Substitutions in a minibinder against an archaeal HTH bat-type domain-containing protein

Target sequence: MSISPYHDRGVLGMDGSLRHISIDMNLKQGADLPGMTLMDVAHRIEVLASLGINPDGLVVLMDIDMRAGKTVKDFKSKTGMKILEIHTQKGRNVIATALTTGPIMRLFTTTKACWMSRPTYLDAETGLRITISGTSDGVRAYRKALDTLVPGDLNLRISRTLPGPAGRGPPMSPRRREVMETAQSMGYYDTPRRCSQRELAERLDIRQATVAEHLQRAERDLVAFWLEQQAT

Starting binder, 82 residues: MYRLFIVARKDDSNNAYLFIADLDDDGKIKGFRYINYPPDPKTKVDLENLDELRRFLRDFIEKKGLDPGQIQAFLRRVDADE

This is the structural model for those sequences.
């Protein structure tokens, strides 16, 4: 019995053996996918991590940004996702474990040596982004299954490097990044603090509530990113 | 108050352990449990602080053969106005 090269020290350090599929689909391209109706209930749904596979699909940890006037109970009328457990609910933001049963997610039940990676999200403004990682054979099998399922309509890229923020921090929208960068430059994060959120809002020509929301989301993501580094 | 989510897995797997820690503003742990999927049963462990959590996770990862290079962490504030 030889030690499998699949699991030797090189899985993380030999990224040349891994492949990544990046799928981008705007809302028009994805209109026939059952998951698009989720945007009637949420502004954004981001997959933070895969947690498990069962016969019906992929179980994931999700960050959900709800639309005004909607609750997690409104997801019951949709066919592509079921909330299994709510972990955090603060304002319109929900962290939950969910079963995703859409056709793209169900491919994980029949393909091996591939897994969901970040960034993976559905956003009401920018559409669907899915990232899948795996061995060369696993990615090839997944892509073959995907081509059968949705022929000719997908923007696919395959690469040897995971798209994302290694050394950059978590992904941020350009607007949120601008707010965060302005806050830093004006000394909002200094001790003592050198400006207020109201002063930031005036500089950025947006409402203070919008500044607060951007900063809160950015701070959350940065702290989580920093803690991930500490755990390794 | 914060809630810390930690996900750890073996290589090349969509299956993972989810760890959930409740932290006060001083970084003291007020609750800690973990689950695997399929879940059952949820396991609670008494931990007091982040140093104990780090040691617990290191031992757990080693014992279960999980990949220390595939740990993800997500922190959320759970106190609305504090």
């Amino acid at each position: 019995m030889s030690i499998s090269p699949y699991h030797d020290r090189g899985v993380l350090g030999m990224d040349g053996s891994l492949r990544h599929i990046s799928i981008d689909m705007n809302l028009k391209q994805g209109a026939d996918l059952p998951g698009m109706t989720l945007m009637d209930v949420a502004h954004r749904i981001e997959v933070l991590a895969s947690l498990g596979i069962n016969p019906d699909g992929l179980v994931v940890l999700m960050d959900i940004d709800m639309r005004a006037g909607k609750t997690v109970k409104d997801f019951k009328s949709k066919t592509g996702m079921k909330i299994l457990e709510i972990h955090t609910q603060k304002g319109r933001n929900v962290i939950a474990t969910a079963l995703t049963t859409g056709p793209i997610m169900r491919l994980f039940t029949t393909t091996k040596a591939c897994w969901m990676s970040r960034p993976t999200y559905l956003d009401a403004e920018t559409g669907l982004r899915i990232t899948i990682s795996g061995t060369s054979d696993g990615v090839r099998a997944y892509r073959k299954a995907l081509d059968t399922l949705v022929p000719g309509d997908l923007n696919l890229r395959i690469s040897r490097t995971l798209p994302g923020p290694a050394g950059r921090g978590p992904p941020m929208s350009p607007r949120r990044r601008e707010v965060m960068e302005t806050a830093q430059s004006m000394g909002y994060y200094d001790t003592p603090r050198r400006c207020s959120q109201r002063e930031l809002a005036e500089r950025l020509d947006i409402r203070q509530a919008t500044v607060a929301e951007h900063l809160q989301r950015a701070e959350r993501d940065l702290v989580a990113f920093w803690l991930e580094q500490q755990a390794t | 108050m914060y809630r810390l989510f930690i996900v750890a897995r073996k290589d090349d797997s969509n299956n993972a352990y989810l760890f959930i820690a409740d932290l006060d503003d001083d970084g003291k742990i007020k609750g800690f449990r973990y689950i695997n999927y399929p879940p059952d049963p949820k396991t609670k462990v008494d931990l007091e602080n982040l140093d104990e959590l780090r040691r617990f996770l290191r031992d757990f990862i080693e014992k279960k053969g999980l990949d220390p290079g595939q740990i993800q962490a997500f922190l959320r504030r759970v106190d609305a106005d504090e």

The site lies mainly on the target's strands. Target L48, A49 and L51, with V59 and L61, form a hydrophobic patch that meets binder V7, A16, L18, Y37 and F74. At one end, the binder loop holding D12, N14 and N15 reaches target S50 through I53 and W115. At the other, binder F5 lies against target H87 and I95, while binder R33 and R76 form salt bridges with target E85 and D63. All structures and binding effects here are model predictions, and experiments might show something different.

The first variant, I71S, ranks about level with the starting design. Binder position 71 is on strand 4, and neither the isoleucine nor the small, polar serine holds a lasting contact with the target. The starting design remains the best design so far.

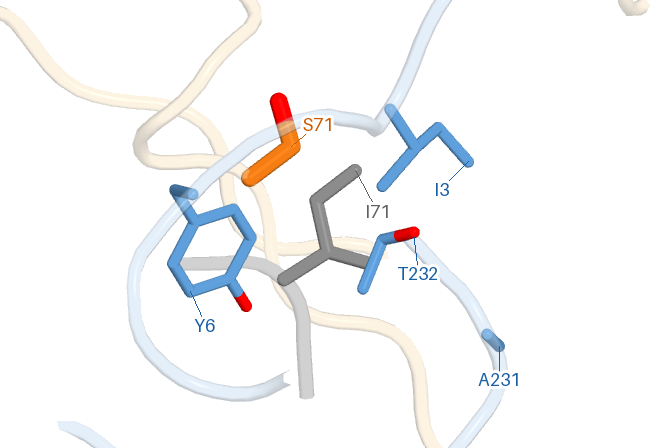
Binder I71S with target I3, Y6, A231 and T232, showing the old side chain in gray, the new one in orange and target residues in blue. In every panel, a dashed line is a polar contact in that particular model; some don't hold up in repeat predictions, and the text doesn't count them.

I71T, at the same position, is expected to make little difference. Threonine keeps the branched shape of isoleucine and adds a hydroxyl, but it too stays clear of the target. With no partner across the interface, this position seems indifferent to these changes in size and polarity.

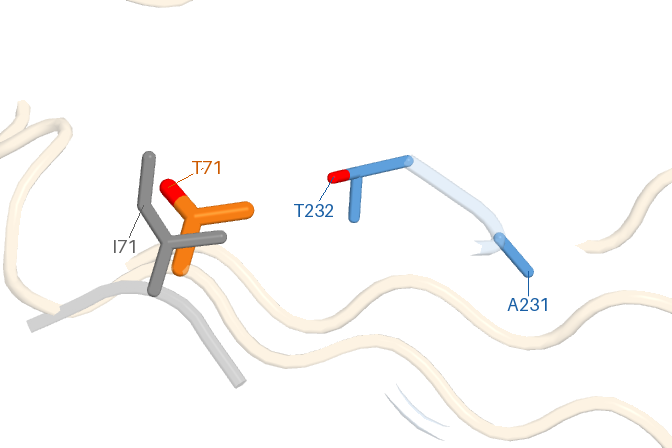
Binder I71T, shown with target A231 and T232.

F74D, also on strand 4, leaves predicted binding about the same. The phenylalanine rests against target L48 and L61, whereas the aspartate gives up both for a salt bridge with target R118. Binder F5 picks up L61, and binder Q72 loses its hydrogen bond to the L48 backbone. The gains plausibly offset the losses, since a hydrophobic patch and a positive charge are both within reach here. F74 is retained.

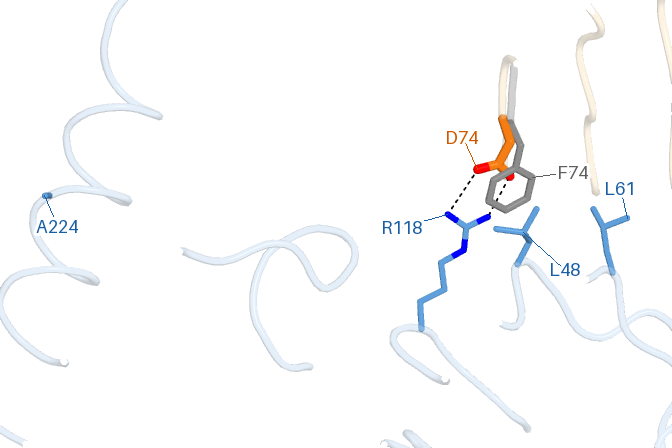
Binder F74D among target L48, L61, R118 and A224.

V7K is expected to be a far weaker binder. On strand 1, the valine fits against target A49 and L51, while the lysine keeps only A49. The binder moves, R9 and Q72 lose their hydrogen bonds to target S50 and L48, and a new contact between binder E82 and target K90 does not make up for it. The likely cause is a long, charged side chain in the hydrophobic center of the site, where it must shed water without finding an acidic partner. The valine stays.

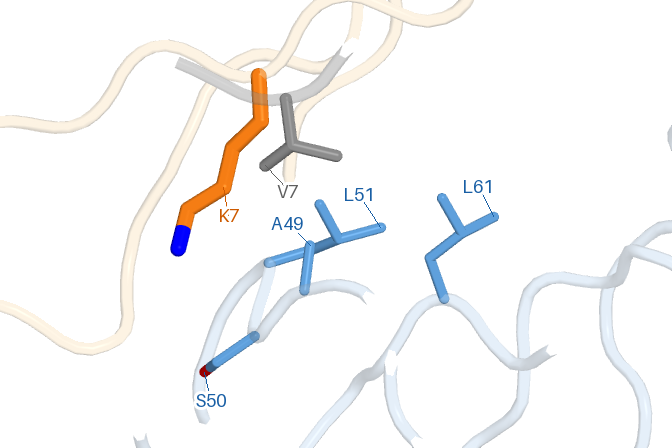
Binder V7K beside target A49, S50, L51 and L61.

With R54F, the ranking is essentially unchanged. This position is on the binder's helix, and neither side chain engages the target. An aromatic ring has little to offer without a surface to cover, and the substitution is not kept.

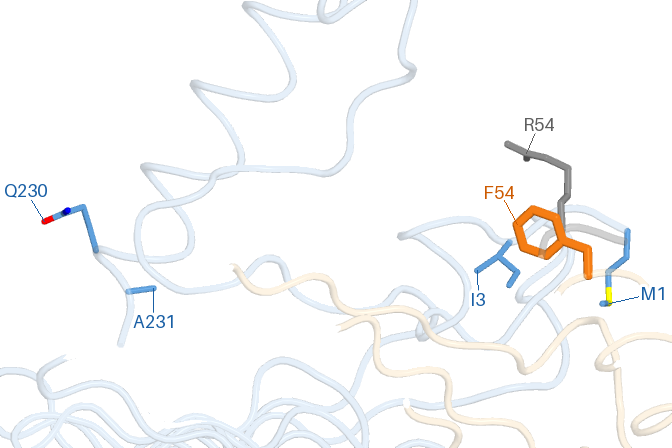
Binder R54F, drawn with target M1, I3, Q230 and A231.

R33F ranks higher and becomes the best design so far. The arginine on strand 3 forms a salt bridge with target E85, but the phenylalanine makes no persistent contact with the target. Elsewhere, binder F5 gains target L61, though it also does so in F74D without a net benefit. The contacts therefore do not explain the gain well. Phenylalanine favors strands and may steady the binder's sheet, and an exposed salt bridge is often worth little. The next variants carry F33.

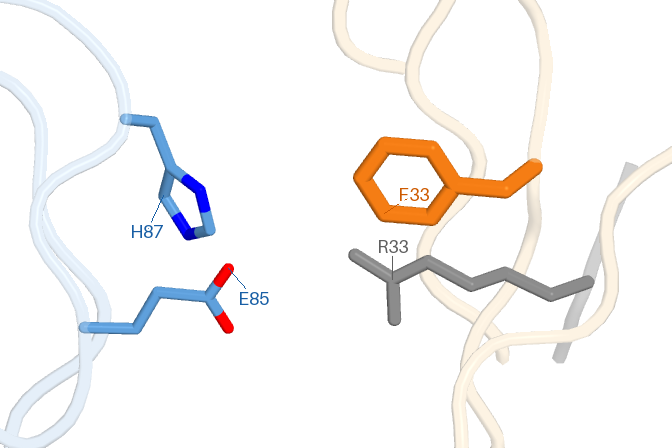
Binder R33F near target E85 and H87.

G69I neither helps nor hurts in the model. The loop glycine has no regular partner, and the isoleucine only grazes target Y6. The binder settles a little differently, losing hydrogen bonds from the N14 backbone to target S50 and from N15 to the backbone of target I53. The R33F design remains ahead of the start, and G69 is left in place.

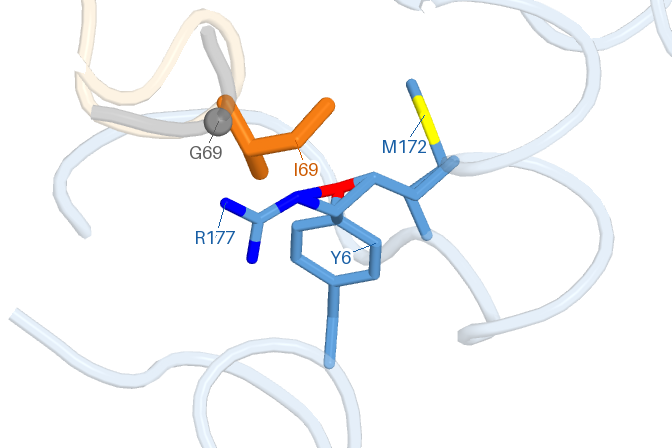
Binder G69I with target Y6, M172 and R177, the old binder overlaid on the new pose.

R3Q ranks alongside the best design so far. In that design, the arginine on strand 1 hydrogen bonds to the backbone of target H87 and leans on T88. Glutamine keeps the H87 bond and forms one with T88, although the binder shifts and R9, N14 and N15 give up bonds to target S50 and I53. This suggests that position 3 can do its job as a hydrogen bond donor without a positive charge. R3 is retained.

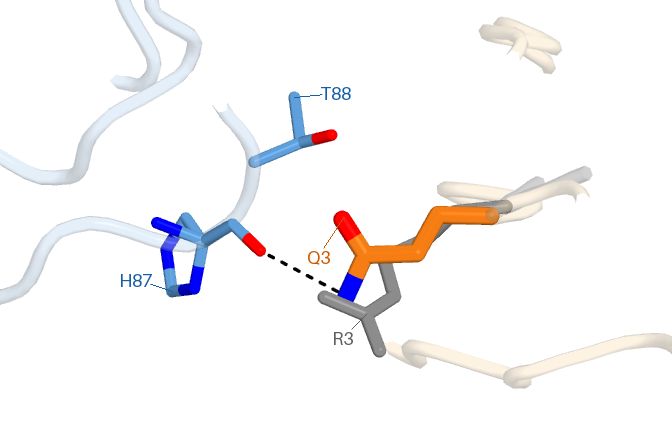
Binder R3Q next to target H87 and T88.

N14M is about as likely to bind as the best design so far, by the model. The loop asparagine hydrogen bonds to target S50 and the backbones of C114 and M116, while nestling among I53, L58 and W115. Methionine loses those bonds but keeps the backbone pairing with target G52 and the hydrophobic neighbors, and it reaches F108. As the binder adjusts, its F74 also meets target A49. This pocket has polar groups and a greasy lining, so added hydrophobic contact may compensate for the missing bonds. The asparagine stays.

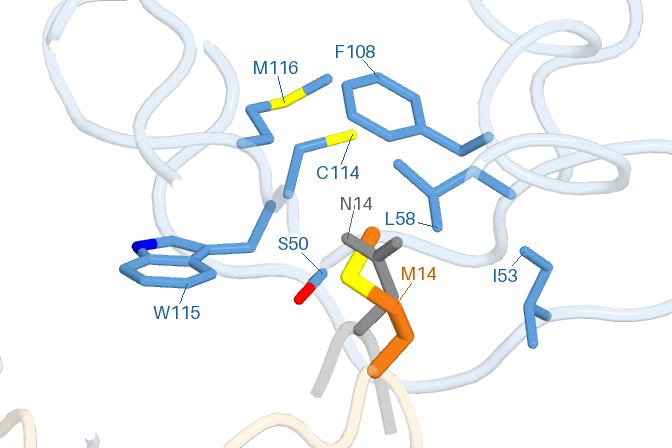
Binder N14M surrounded by target S50, I53, L58, F108, C114, W115 and M116.

G69N brings no real change in rank and is set aside. Asparagine, like the glycine, finds no stable partner on the target, and a shift of the binder removes the bond from its N15 to the target I53 backbone. Both hydrophobic and polar replacements are thus tolerated in this loop.

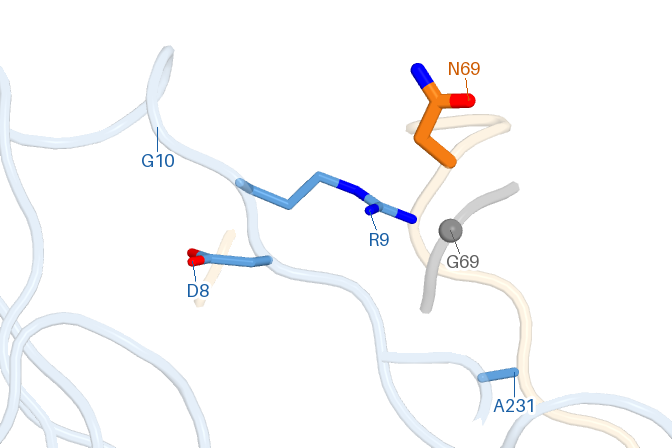
Binder G69N, shown with target D8, R9, G10 and A231.

Y37I is expected to hurt binding. In the best design so far, this strand 3 tyrosine covers target L51, V59 and T97, and hydrogen bonds to T97. Isoleucine still touches L51 and V59 but loses T97. The binder is displaced, its D12 leaves target W115, and its N14 loosens from S50. Hydrophobic character alone appears insufficient, and the reach of the ring, its hydroxyl or both may help seat the binder. Y37 is kept.

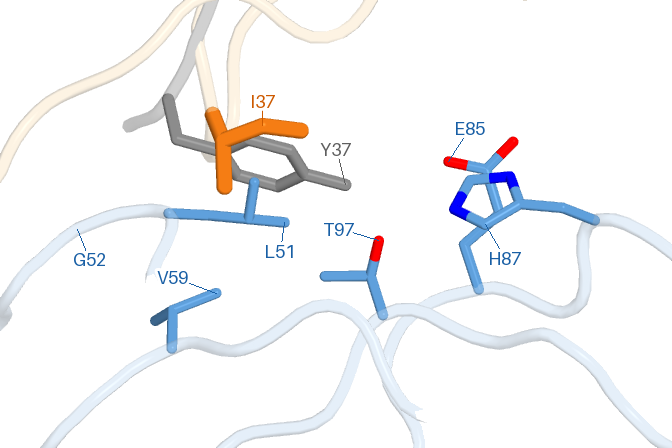
Binder Y37I with target L51, G52, V59, E85, H87 and T97.

D12L is expected to be a stronger binder, and it takes over as the best design so far. The loop aspartate lies against target W115, and the leucine holds that contact while extending to T135. A nonpolar side chain probably suits the tryptophan ring better than a carboxylate, which prefers water. In the adjusted complex, binder R9 lies against W115, N14 reaches target F108, and F74 reaches target R118. The gain comes even though R9 loses its hydrogen bonds to target S50 and Q72 loses its bond to L48. From here, variants carry both F33 and L12.

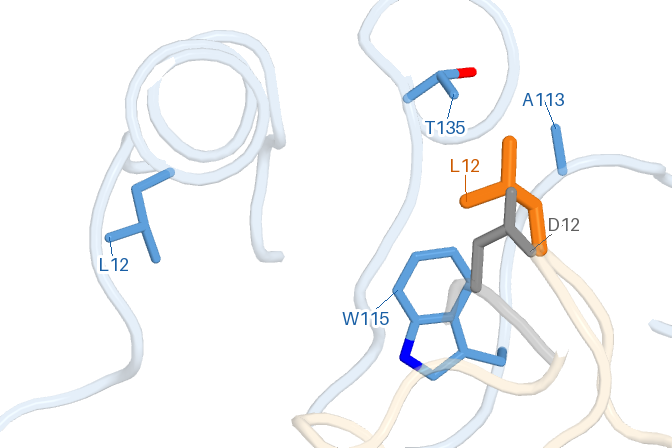
Binder D12L near the target's L12, A113, W115 and T135.

R9L ranks far lower. The binder's arginine on strand 1 now rests on target W115, whereas leucine loses the ring and only brushes S50. The binder moves, and although its L18 gains target L61, its N14 loses hydrogen bonds to S50 and contact with L58. Arginine's length and flat, positive tip suit an aromatic face, so it may anchor this end of the interface in a way the shorter leucine cannot. The arginine stays.

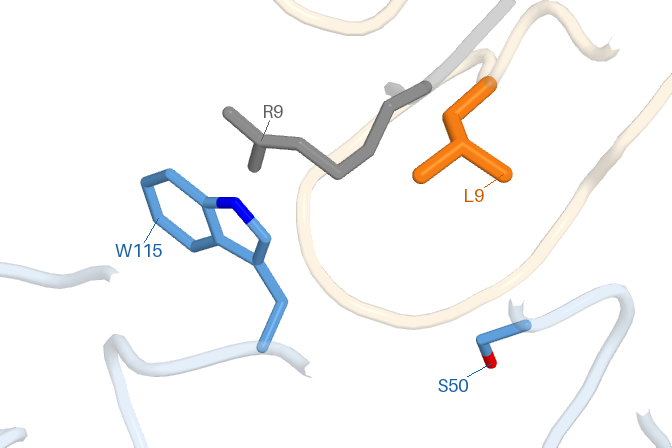
Binder R9L beside target S50 and W115.

I61M makes binding less likely, by the model. Neither residue at this position on the binder's helix keeps contact with the target, yet the interface rearranges. Binder R3 loses its bond to target H87, and F5 trades target L61 and H87 for L48, while R9 and N14 gain bonds to target S50 and L51. The effect seems indirect, perhaps because methionine alters how the helix supports the binder's sheet. I61 is retained.

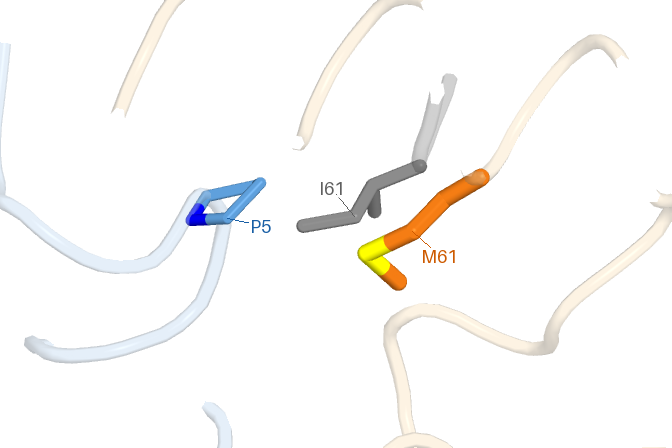
Binder I61M, drawn with target P5.

K42E leaves the ranking much as it is. In the best design so far, this loop lysine forms a salt bridge with target E85, and the glutamate has no such partner. The binder shifts, and its Q72 regains the bond to the target L48 backbone. As with R33F, giving up a bridge to E85 carries no predicted net cost. K42 is left unchanged.

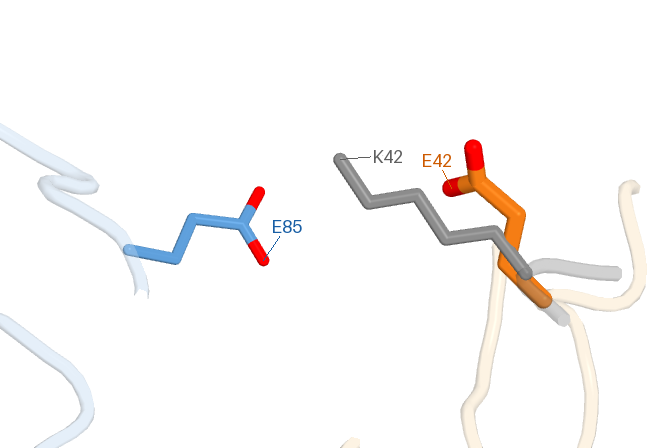
Binder K42E near target E85.

The best design overall carries R33F and D12L. It ranks far higher than the start, and the model is confident in its interface.

Final sequence: MYRLFIVARKDLSNNAYLFIADLDDDGKIKGFFYINYPPDPKTKVDLENLDELRRFLRDFIEKKGLDPGQIQAFLRRVDADE

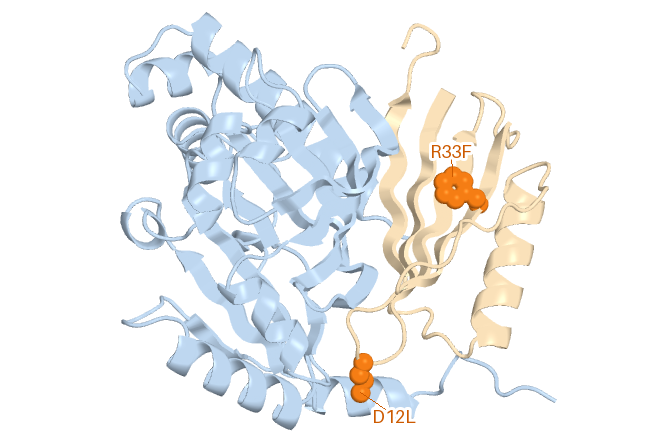
The whole final complex, with the target in pale blue, the binder in pale orange and side chains that differ from the start as orange spheres.

The predictions favor a binder that covers the hydrophobic patch around target A49 and L51, with a compact nonpolar residue at binder position 7 and tyrosine rather than isoleucine at 37. At target W115, they favor arginine at binder position 9 and leucine over aspartate at 12. The neighboring pocket accepts asparagine or methionine at 14, both pairing with the target G52 backbone. Position 3 can be arginine or glutamine, bonding to target H87, and 74 can be aromatic against target L48 and L61 or acidic toward R118. Binder F5, A16, L18 and R76 also contribute contacts, but are untested.

Salt bridges to target E85 appear dispensable, with phenylalanine preferred at binder position 33, and the substitutions tried at 54, 69 and 71 matter little. The changes to avoid, by the model, are above all a lysine in the hydrophobic center and a leucine in place of the arginine on W115, followed by isoleucine at binder position 37 and methionine at 61.